The binder covered an exposed β-strand, a neighbouring helix and several loops on an alpha-amylase family protein from Mobiluncus mulieris. This surface offered backbone groups for strand pairing, hydrophobic patches and several positive charges. All structures and effects described here were predicted by models, and none was checked by experiment.

Target sequence: MRCYLWPRRCQICASLPQDHIRGKEWWTSYQPTSYKLNSKLGTEAEFKSMVAACQAQGVGITVDTVINHTVNANGIGSLSVDGTKYDIKNLSFPDAGYTKEDFHSEEKNIEDYKDPKQVWNYRLGGLLDLDTSKPHVRQTIGKFYADLLAIGVAGFRIDAVQHMSPEDLLAIKQEAAKQTGRNCLPQCGTGRTRHQMAR

Starting 78-residue minibinder: EPDFDKLWIQDALFFKDGTEEYEVEFDGKTYRVRVKDNRITVRNEDGEPEEVDEELRDILIALFLDEDAPYIFDASPR

Co-folded model of the target and the binder:
């Protein structure tokens, strides 16, 4: 049982249900191919059942979500755990609806972790880096979070969040709130990304 | 104007009740940040109150609060 940043969350278990590259190693779950909820942990139906069963026991499920990147650019796979094809060379991830335009054009890896422009826009260890400033990317991720909330998850953690600009993170949060039927208001801690970034 | 490049969000959790929890780094120090209902609560790495730099305060307010509505910034007794 993982207690997060504040003590009151000790009744929360983490899960990582995203579809991903094939392999036995734990880190394969952190190379997602889409936001489908079929993974080596089980099917979407099994994930939903687990969430409901845990809630019946008073245990919230948080989802570890991998939204900064997809797979390693030097990988050789083309078939996800769910059985969906993807194409590393052509930056095609059809189950997520991603094409080349959804990725940063920069192909260099991060070398200077003190430089925000590199940390946010270059590849983390060769991982294909999504351009989270793009409306399509934000909308796709927002739908993913809205779908998780509709399943009844208690919350989500943003994997590799240090590699996303604060503005992009807040915009994704606002998009998720919009897609769940909520305006992102002061009670959600939205900040000022929507109207006053250059004040 | 706040320099958002100085804030390094190291961890972020969003809960369905509207609570947001962050671990951030500013000037080599780590802080825990909770945001809910236009209130920011800031604590140090150990969960204790600590005064925050005015620059960090300005960054957190600009990123996480609606400054045009009543808000609370809760970091340290003064």
């Amino acid at each position: 049982m993982r207690c997060y940043l504040w003590p009151r969350r000790c009744q929360i278990c983490a899960s990582l249900p995203q579809d991903h590259i094939r392999g036995k190693e734990w880190w394969t779950s952190y190379q997602p191919t889409s936001y489908k909820l079929n993974s080596k942990l089980g099917t979407e139906a099994e994930f939903k059942s687990m969430v409901a069963a845990c809630q019946a026991q008073g245990v919230g499920i948080t989802v570890d979500t991998v939204i900064n990147h997809t797979v390693n650019a030097n990988g050789i796979g083309s078939l996800s755990v769910d059985g969906t094809k993807y194409d590393i060379k052509n930056l095609s991830f059809p189950d997520a609806g991603y094409t080349k335009e959804d990725f940063h054009s920069e192909e260099k890896n991060i070398e200077d972790y003190k430089d925000p422009k590199q940390v946010w826009n270059y590849r983390l260890g060769g991982l294909l880096d999504l351009d989270t400033s793009k409306p399509h990317v934000r909308q796709t991720i927002g739908k993913f979070y809205a779908d998780l909330l509709a399943i009844g998850v208690a919350g989500f953690r943003i994997d590799a969040v240090q590699h996303m600009s604060p503005e992009d993170l807040l915009a994704i949060k606002q998009e998720a709130a919009k897609q769940t039927g909520r305006n992102c208001l002061p009670q959600c801690g939205t900040g000022r990304t929507r109207h006053q970034m250059a004040r | 104007e706040p320099d958002f490049d100085k804030l390094w969000i190291q961890d972020a959790l969003f809960f369905k009740d509207g609570t947001e929890e962050y671990e951030v780094e500013f000037d080599g120090k780590t802080y825990r940040v909770r945001v809910k209902d236009n209130r920011i609560t800031v604590r140090n790495e150990d969960g204790e109150p600590e005064e925050v730099d005015e620059e960090l305060r300005d960054i957190l307010i600009a990123l996480f609060l609606d400054e045009d509505a009543p808000y609370i910034f809760d970091a340290s007794p003064r």

At the start, the binder's first strand ran along the target, with Ile9, Ala12, Phe14 and the following loop residue Lys16 hydrogen-bonding to the backbone of target Gln162, Ile158, Phe156 and Ala154, respectively. Each mutant carried swaps in the binder and was compared with the reference, the best design up to that point.

L7M with E21R was predicted to be neutral. Loop position 7 only grazed the target with either side chain. On the second strand, Glu21 had rested against target Leu5 and Trp6, whereas arginine found no lasting partner. The binder shifted, and its Arg34 and Arg43 also left Trp6, so these contacts appeared dispensable.

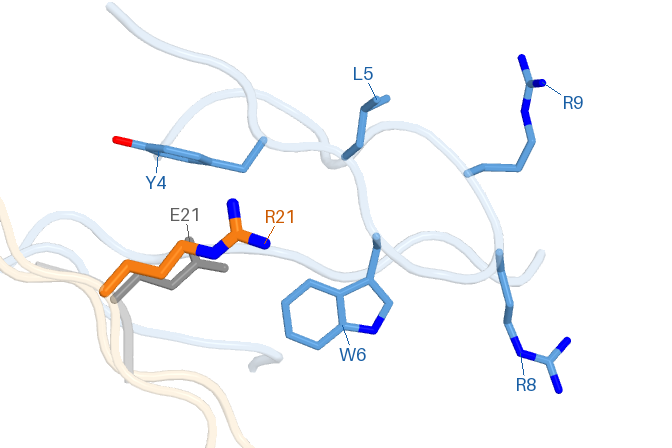
E21R near target Leu5, Trp6 and Arg8, with the old side chain in gray, the new one in orange and target residues in blue. Here and below, any dashes link polar atoms that lie close in one sampled model; the text counts only contacts that most of the models share.

The mutant combining Q10K and F15W, both on the first strand, was predicted to be beneficial. Lysine stayed as marginal as glutamine beside target Val161 and Gln162. Phe15 had only brushed the target, but the larger tryptophan ring packed against Ile12, Thr62 and Ala154 there. Better filling of this patch was the likelier source of the gain, though the swaps were not separated. This mutant became the reference.

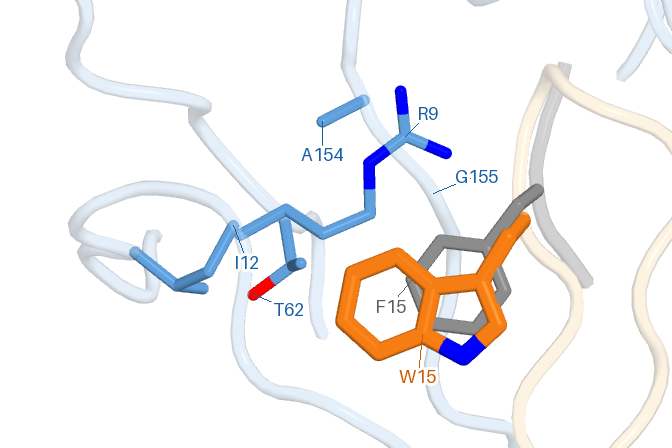
F15W beside target Ile12, Thr62 and Ala154.

For W8T with R32F, the predicted effect was neutral. On the first strand, Trp8 had covered target Lys114, Pro116 and Val119, while the small threonine merely skimmed Gln162. Position 32, on the third strand, remained peripheral. The contacts did not explain why losing so much aromatic packing cost so little.

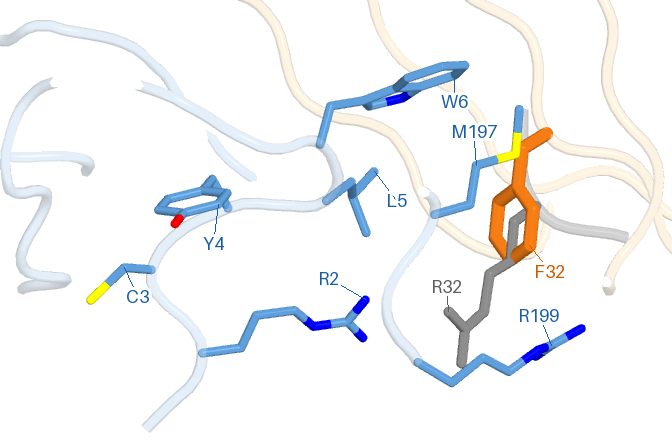
R32F near target Arg2, Leu5 and Trp6.

D5E and K10N together were predicted to be neutral. In the binder's opening loop, the longer glutamate preserved the salt bridge to target Lys117 and the packing on Trp120, and also reached Pro116. Asparagine at position 10 engaged the target as little as lysine had, suggesting a permissive site.

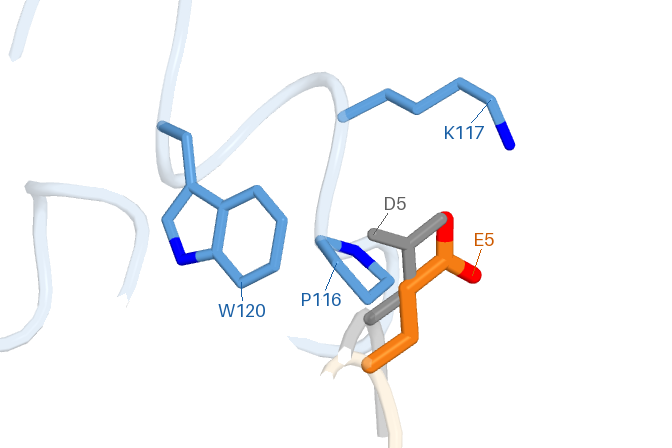
D5E with target Pro116, Lys117 and Trp120.

Pairing G18S with R34P was predicted to be deleterious. Serine, on the second strand, gained packing on target Leu185 and a backbone hydrogen bond to Gln187, but proline gave up the contact between binder Arg34 and target Trp6. Proline lacks the amide hydrogen used in sheet pairing and may have strained the third strand, although losing glycine's flexibility could also have mattered.

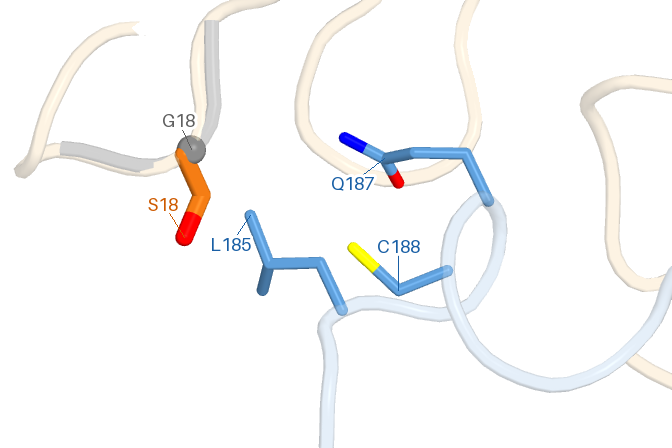
G18S beside target Leu185, Gln187 and Cys188.

The prediction for F4L with E21R was neutral. Phe4, in the opening loop, had lain against target Glu167, whereas leucine only grazed Pro166. Arginine at position 21 again let go of target Trp6. The binder moved and lost some packing at Phe14 and Trp15, while its Tyr22 gained a hydrogen bond to target Lys173, perhaps in compensation.

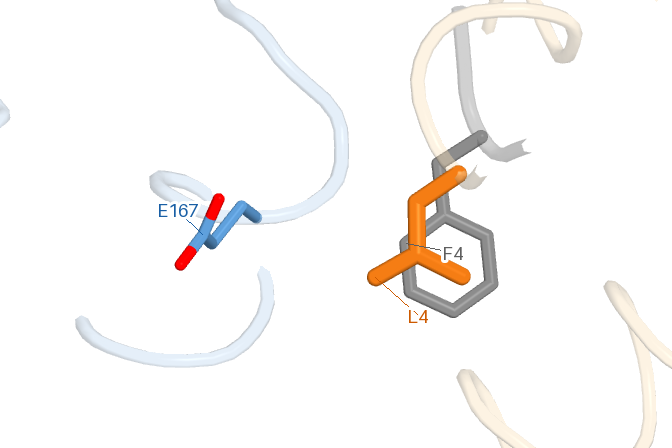
F4L near target Glu167.

A12L with D37H was predicted to be strongly deleterious. Leucine kept alanine's backbone bond to target Ile158 and its packing on Ile158 and Val161, but the binder shifted and its Phe14 lost target Leu169. The loop histidine only brushed target Pro186 and Gln187, where aspartate had made no stable contact. A plausible reading was that leucine was too bulky for the middle of the paired strand.

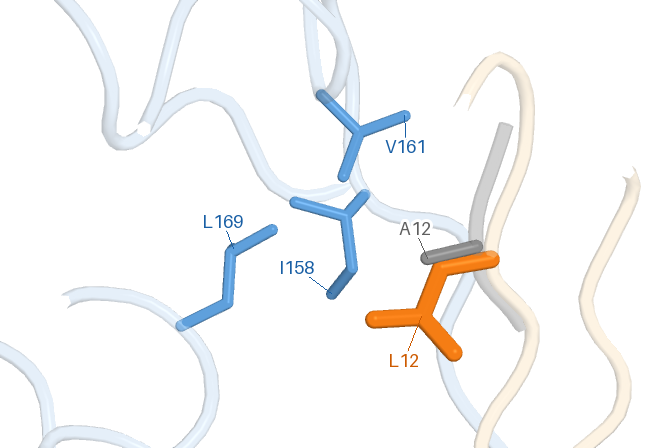
A12L among target Ile158, Val161 and Leu169.

Two conservative swaps on the first strand, I9L and D11E, were predicted to be neutral. Leucine reproduced isoleucine's packing on target Val161, Pro166 and Leu169 and its backbone bond to Gln162. Glutamate retained the salt bridge to target Arg157. Both sites seemed to tolerate a new shape with the same chemistry.

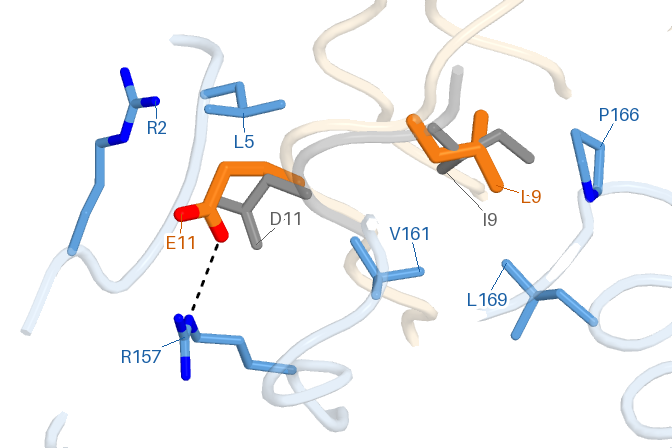
I9L and D11E with target Arg157, Val161, Pro166 and Leu169.

Combining A12V with Y22N gave a mutant predicted to be deleterious. Valine held alanine's contacts, yet the binder moved, separating its Phe14 from target Leu169 and its Leu63 from target Leu170. On the second strand, asparagine lost tyrosine's light touch on target Leu169 and Lys173. Crowding at position 12 was again plausible, but the lost ring could have contributed.

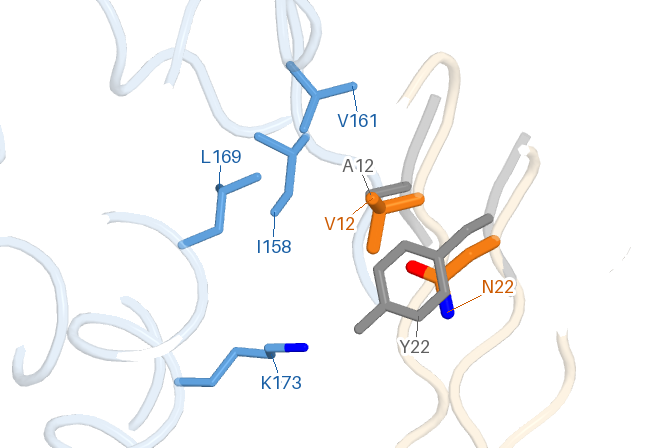
A12V and Y22N near target Ile158, Val161, Leu169 and Lys173.

A12S with E21R was predicted to be deleterious. Serine still touched target Val161 but lost both the backbone bond and the packing with Ile158, and the binder's Phe14, Trp15 and Glu20 each lost a contact. Since E21R had appeared in neutral mutants, serine was the likelier cause. Its hydroxyl probably suited this hydrophobic spot poorly, implying that the site favored a residue both small and nonpolar.

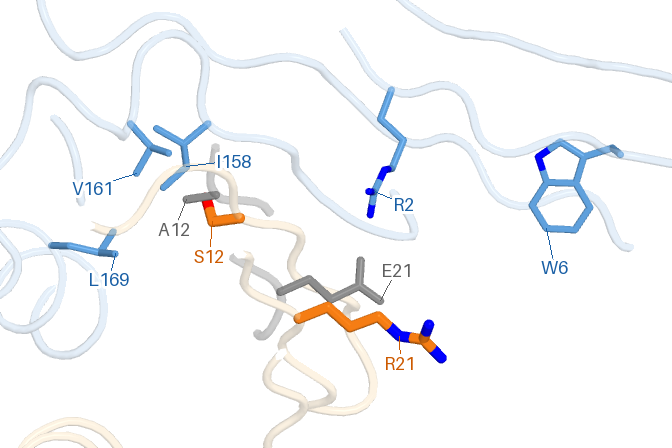
A12S among target Ile158, Val161 and Leu169.

With D5N and E21L, the predicted outcome was neutral. Asparagine stayed on target Trp120 but, being uncharged, dropped the salt bridge to Lys117. Leucine at position 21 made no lasting contact in place of glutamate's with target Trp6. Neither acidic residue seemed essential.

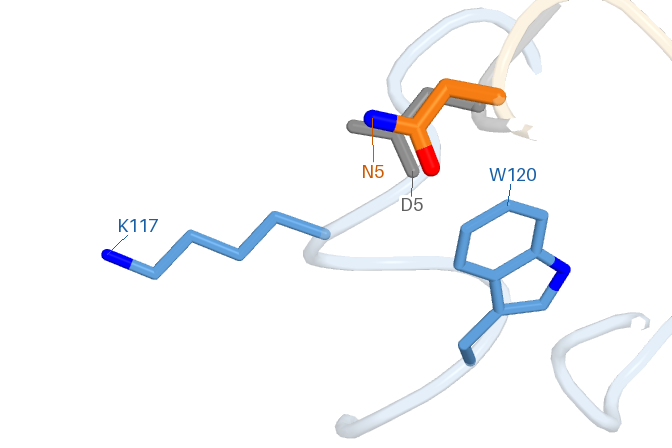
D5N beside target Lys117 and Trp120.

K16A with L63Y was predicted to be beneficial. Alanine kept the backbone bond and packing with target Ala154, so the long lysine side chain appeared unnecessary. On the binder's helix, tyrosine retained leucine's packing on target Pro166 and Leu170 and added a hydrogen bond to the backbone of Pro166. That polar anchor beside a hydrophobic patch may have driven the gain, though binder Tyr22 also bonded to target Lys173 as the pose adjusted. This mutant became the reference, carrying Q10K and F15W forward too.

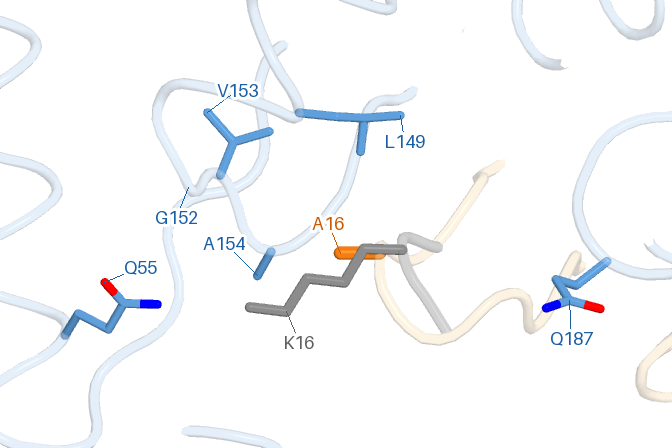
K16A near target Val153, Ala154 and Gln187.

T19V with the reversion Y63L was predicted to be deleterious. Position 19, on the second strand, had no stable target contact with either residue. Leucine still packed on target Pro166 and Leu170 but could not make tyrosine's hydrogen bond, which pointed to position 63 as the probable source of the decline.

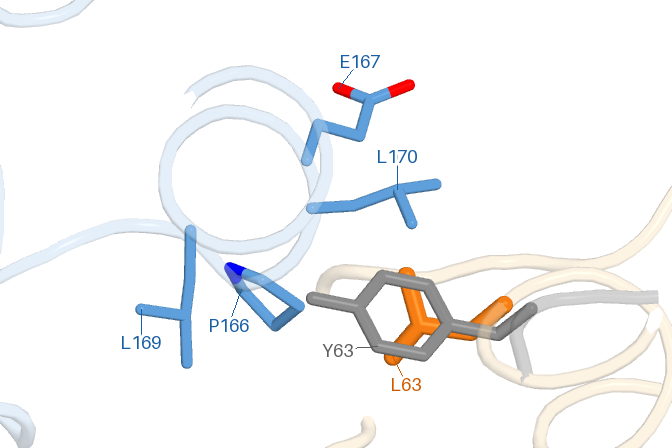
Y63L beside target Pro166, Leu169 and Leu170.

Replacing both tryptophans, through W8R and W15T, was predicted to be neutral. Arginine traded the packing on target Lys114, Pro116 and Val119 for a hydrogen bond to the Tyr113 backbone and packing on Gln162. Threonine abandoned target Trp6, Ile12 and Thr62, only skimming Ala154 and Gly155. Arginine's new contacts may have offset that loss, but Trp15 was evidently not indispensable in this setting.

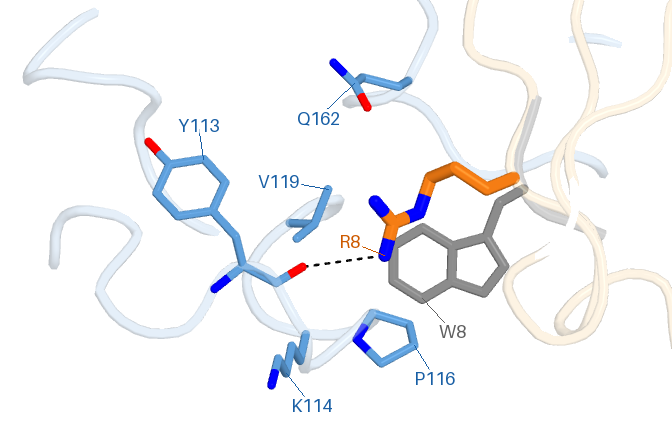
W8R with target Tyr113, Lys114, Pro116, Val119 and Gln162.

For Y63F with E67P, the prediction was deleterious. Phenylalanine preserved the packing on target Pro166 and Leu170 but lacked the hydroxyl for the hydrogen bond. Proline, in the loop after the binder's helix, removed the salt bridge to target Arg192. Either lost polar contact could have accounted for the result.

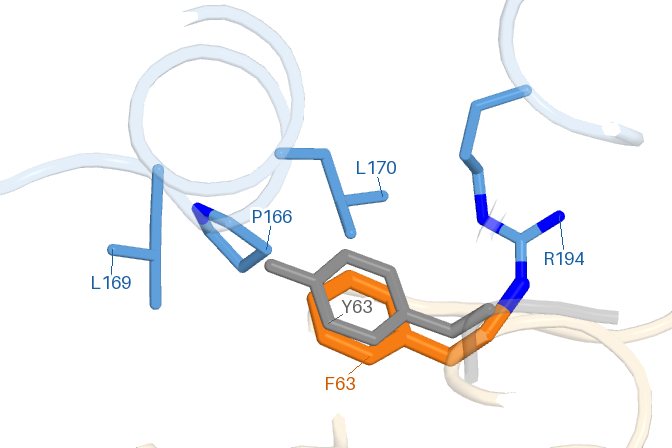
Y63F beside target Pro166, Leu169 and Leu170.

W15T together with Y63L was predicted to be strongly deleterious. Threonine lost the packing on target Trp6, Ile12 and Thr62, and leucine lost the hydrogen bond to target Pro166. Contacts gained by binder Phe4 and Phe14 did not make up for this. The drop exceeded that of Y63L with T19V, suggesting that Trp15 did contribute, at least when Tyr63 was absent.

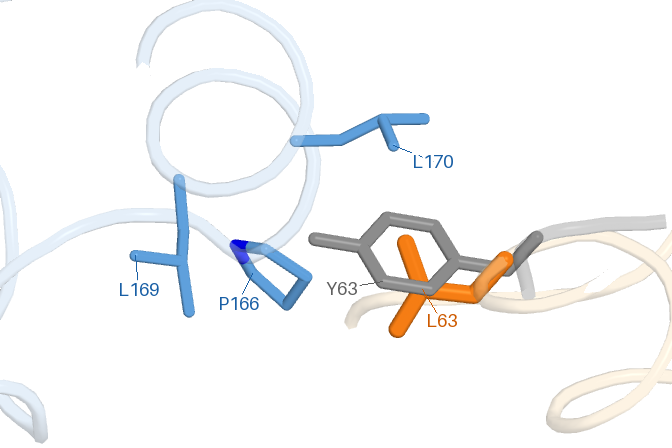
Y63L near target Pro166, Leu169 and Leu170.

The best design overall carried Q10K, F15W, K16A and L63Y. It was predicted to be far better than the starting binder, and its interface was modelled with confidence.

Final sequence: EPDFDKLWIKDALFWADGTEEYEVEFDGKTYRVRVKDNRITVRNEDGEPEEVDEELRDILIAYFLDEDAPYIFDASPR

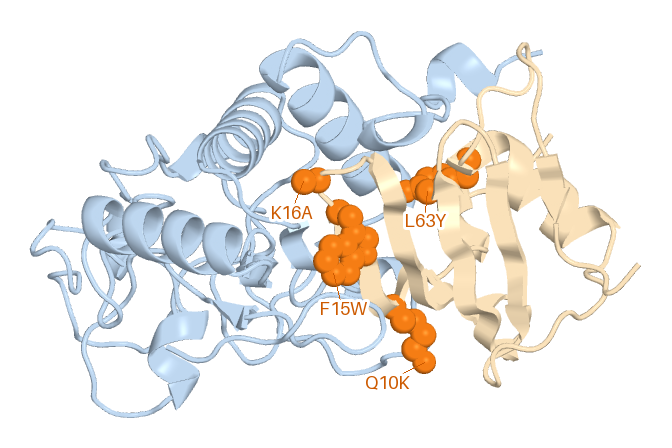
The final complex, with the target in pale blue, the binder in pale orange and the side chains changed from the start as orange spheres.

Taken together, the predictions favored a binder strand paired with the target backbone from Ala154 to Gln162, through binder positions 9, 12, 14 and 16. Position 9 accepted isoleucine or leucine against target Val161, and alanine sufficed at 16. Position 12 did best as alanine against target Ile158 and Val161. Phe14, packed on target Phe156 and Ile158, and an acid at 11 facing target Arg157 were present throughout, so their necessity went untested.

Beyond the strand pairing, the predictions favored tryptophan at 15 for the patch around target Ile12 and Thr62, and tyrosine at 63 to cover target Pro166 and Leu170 while bonding to the backbone. Binder positions 4, 5, 8, 10 and 21 tolerated the alternatives tried. The changes to avoid, each inferred from paired swaps, were a larger or polar residue at 12, loss of the hydroxyl at 63, especially along with Trp15, and possibly proline at 34 or 67.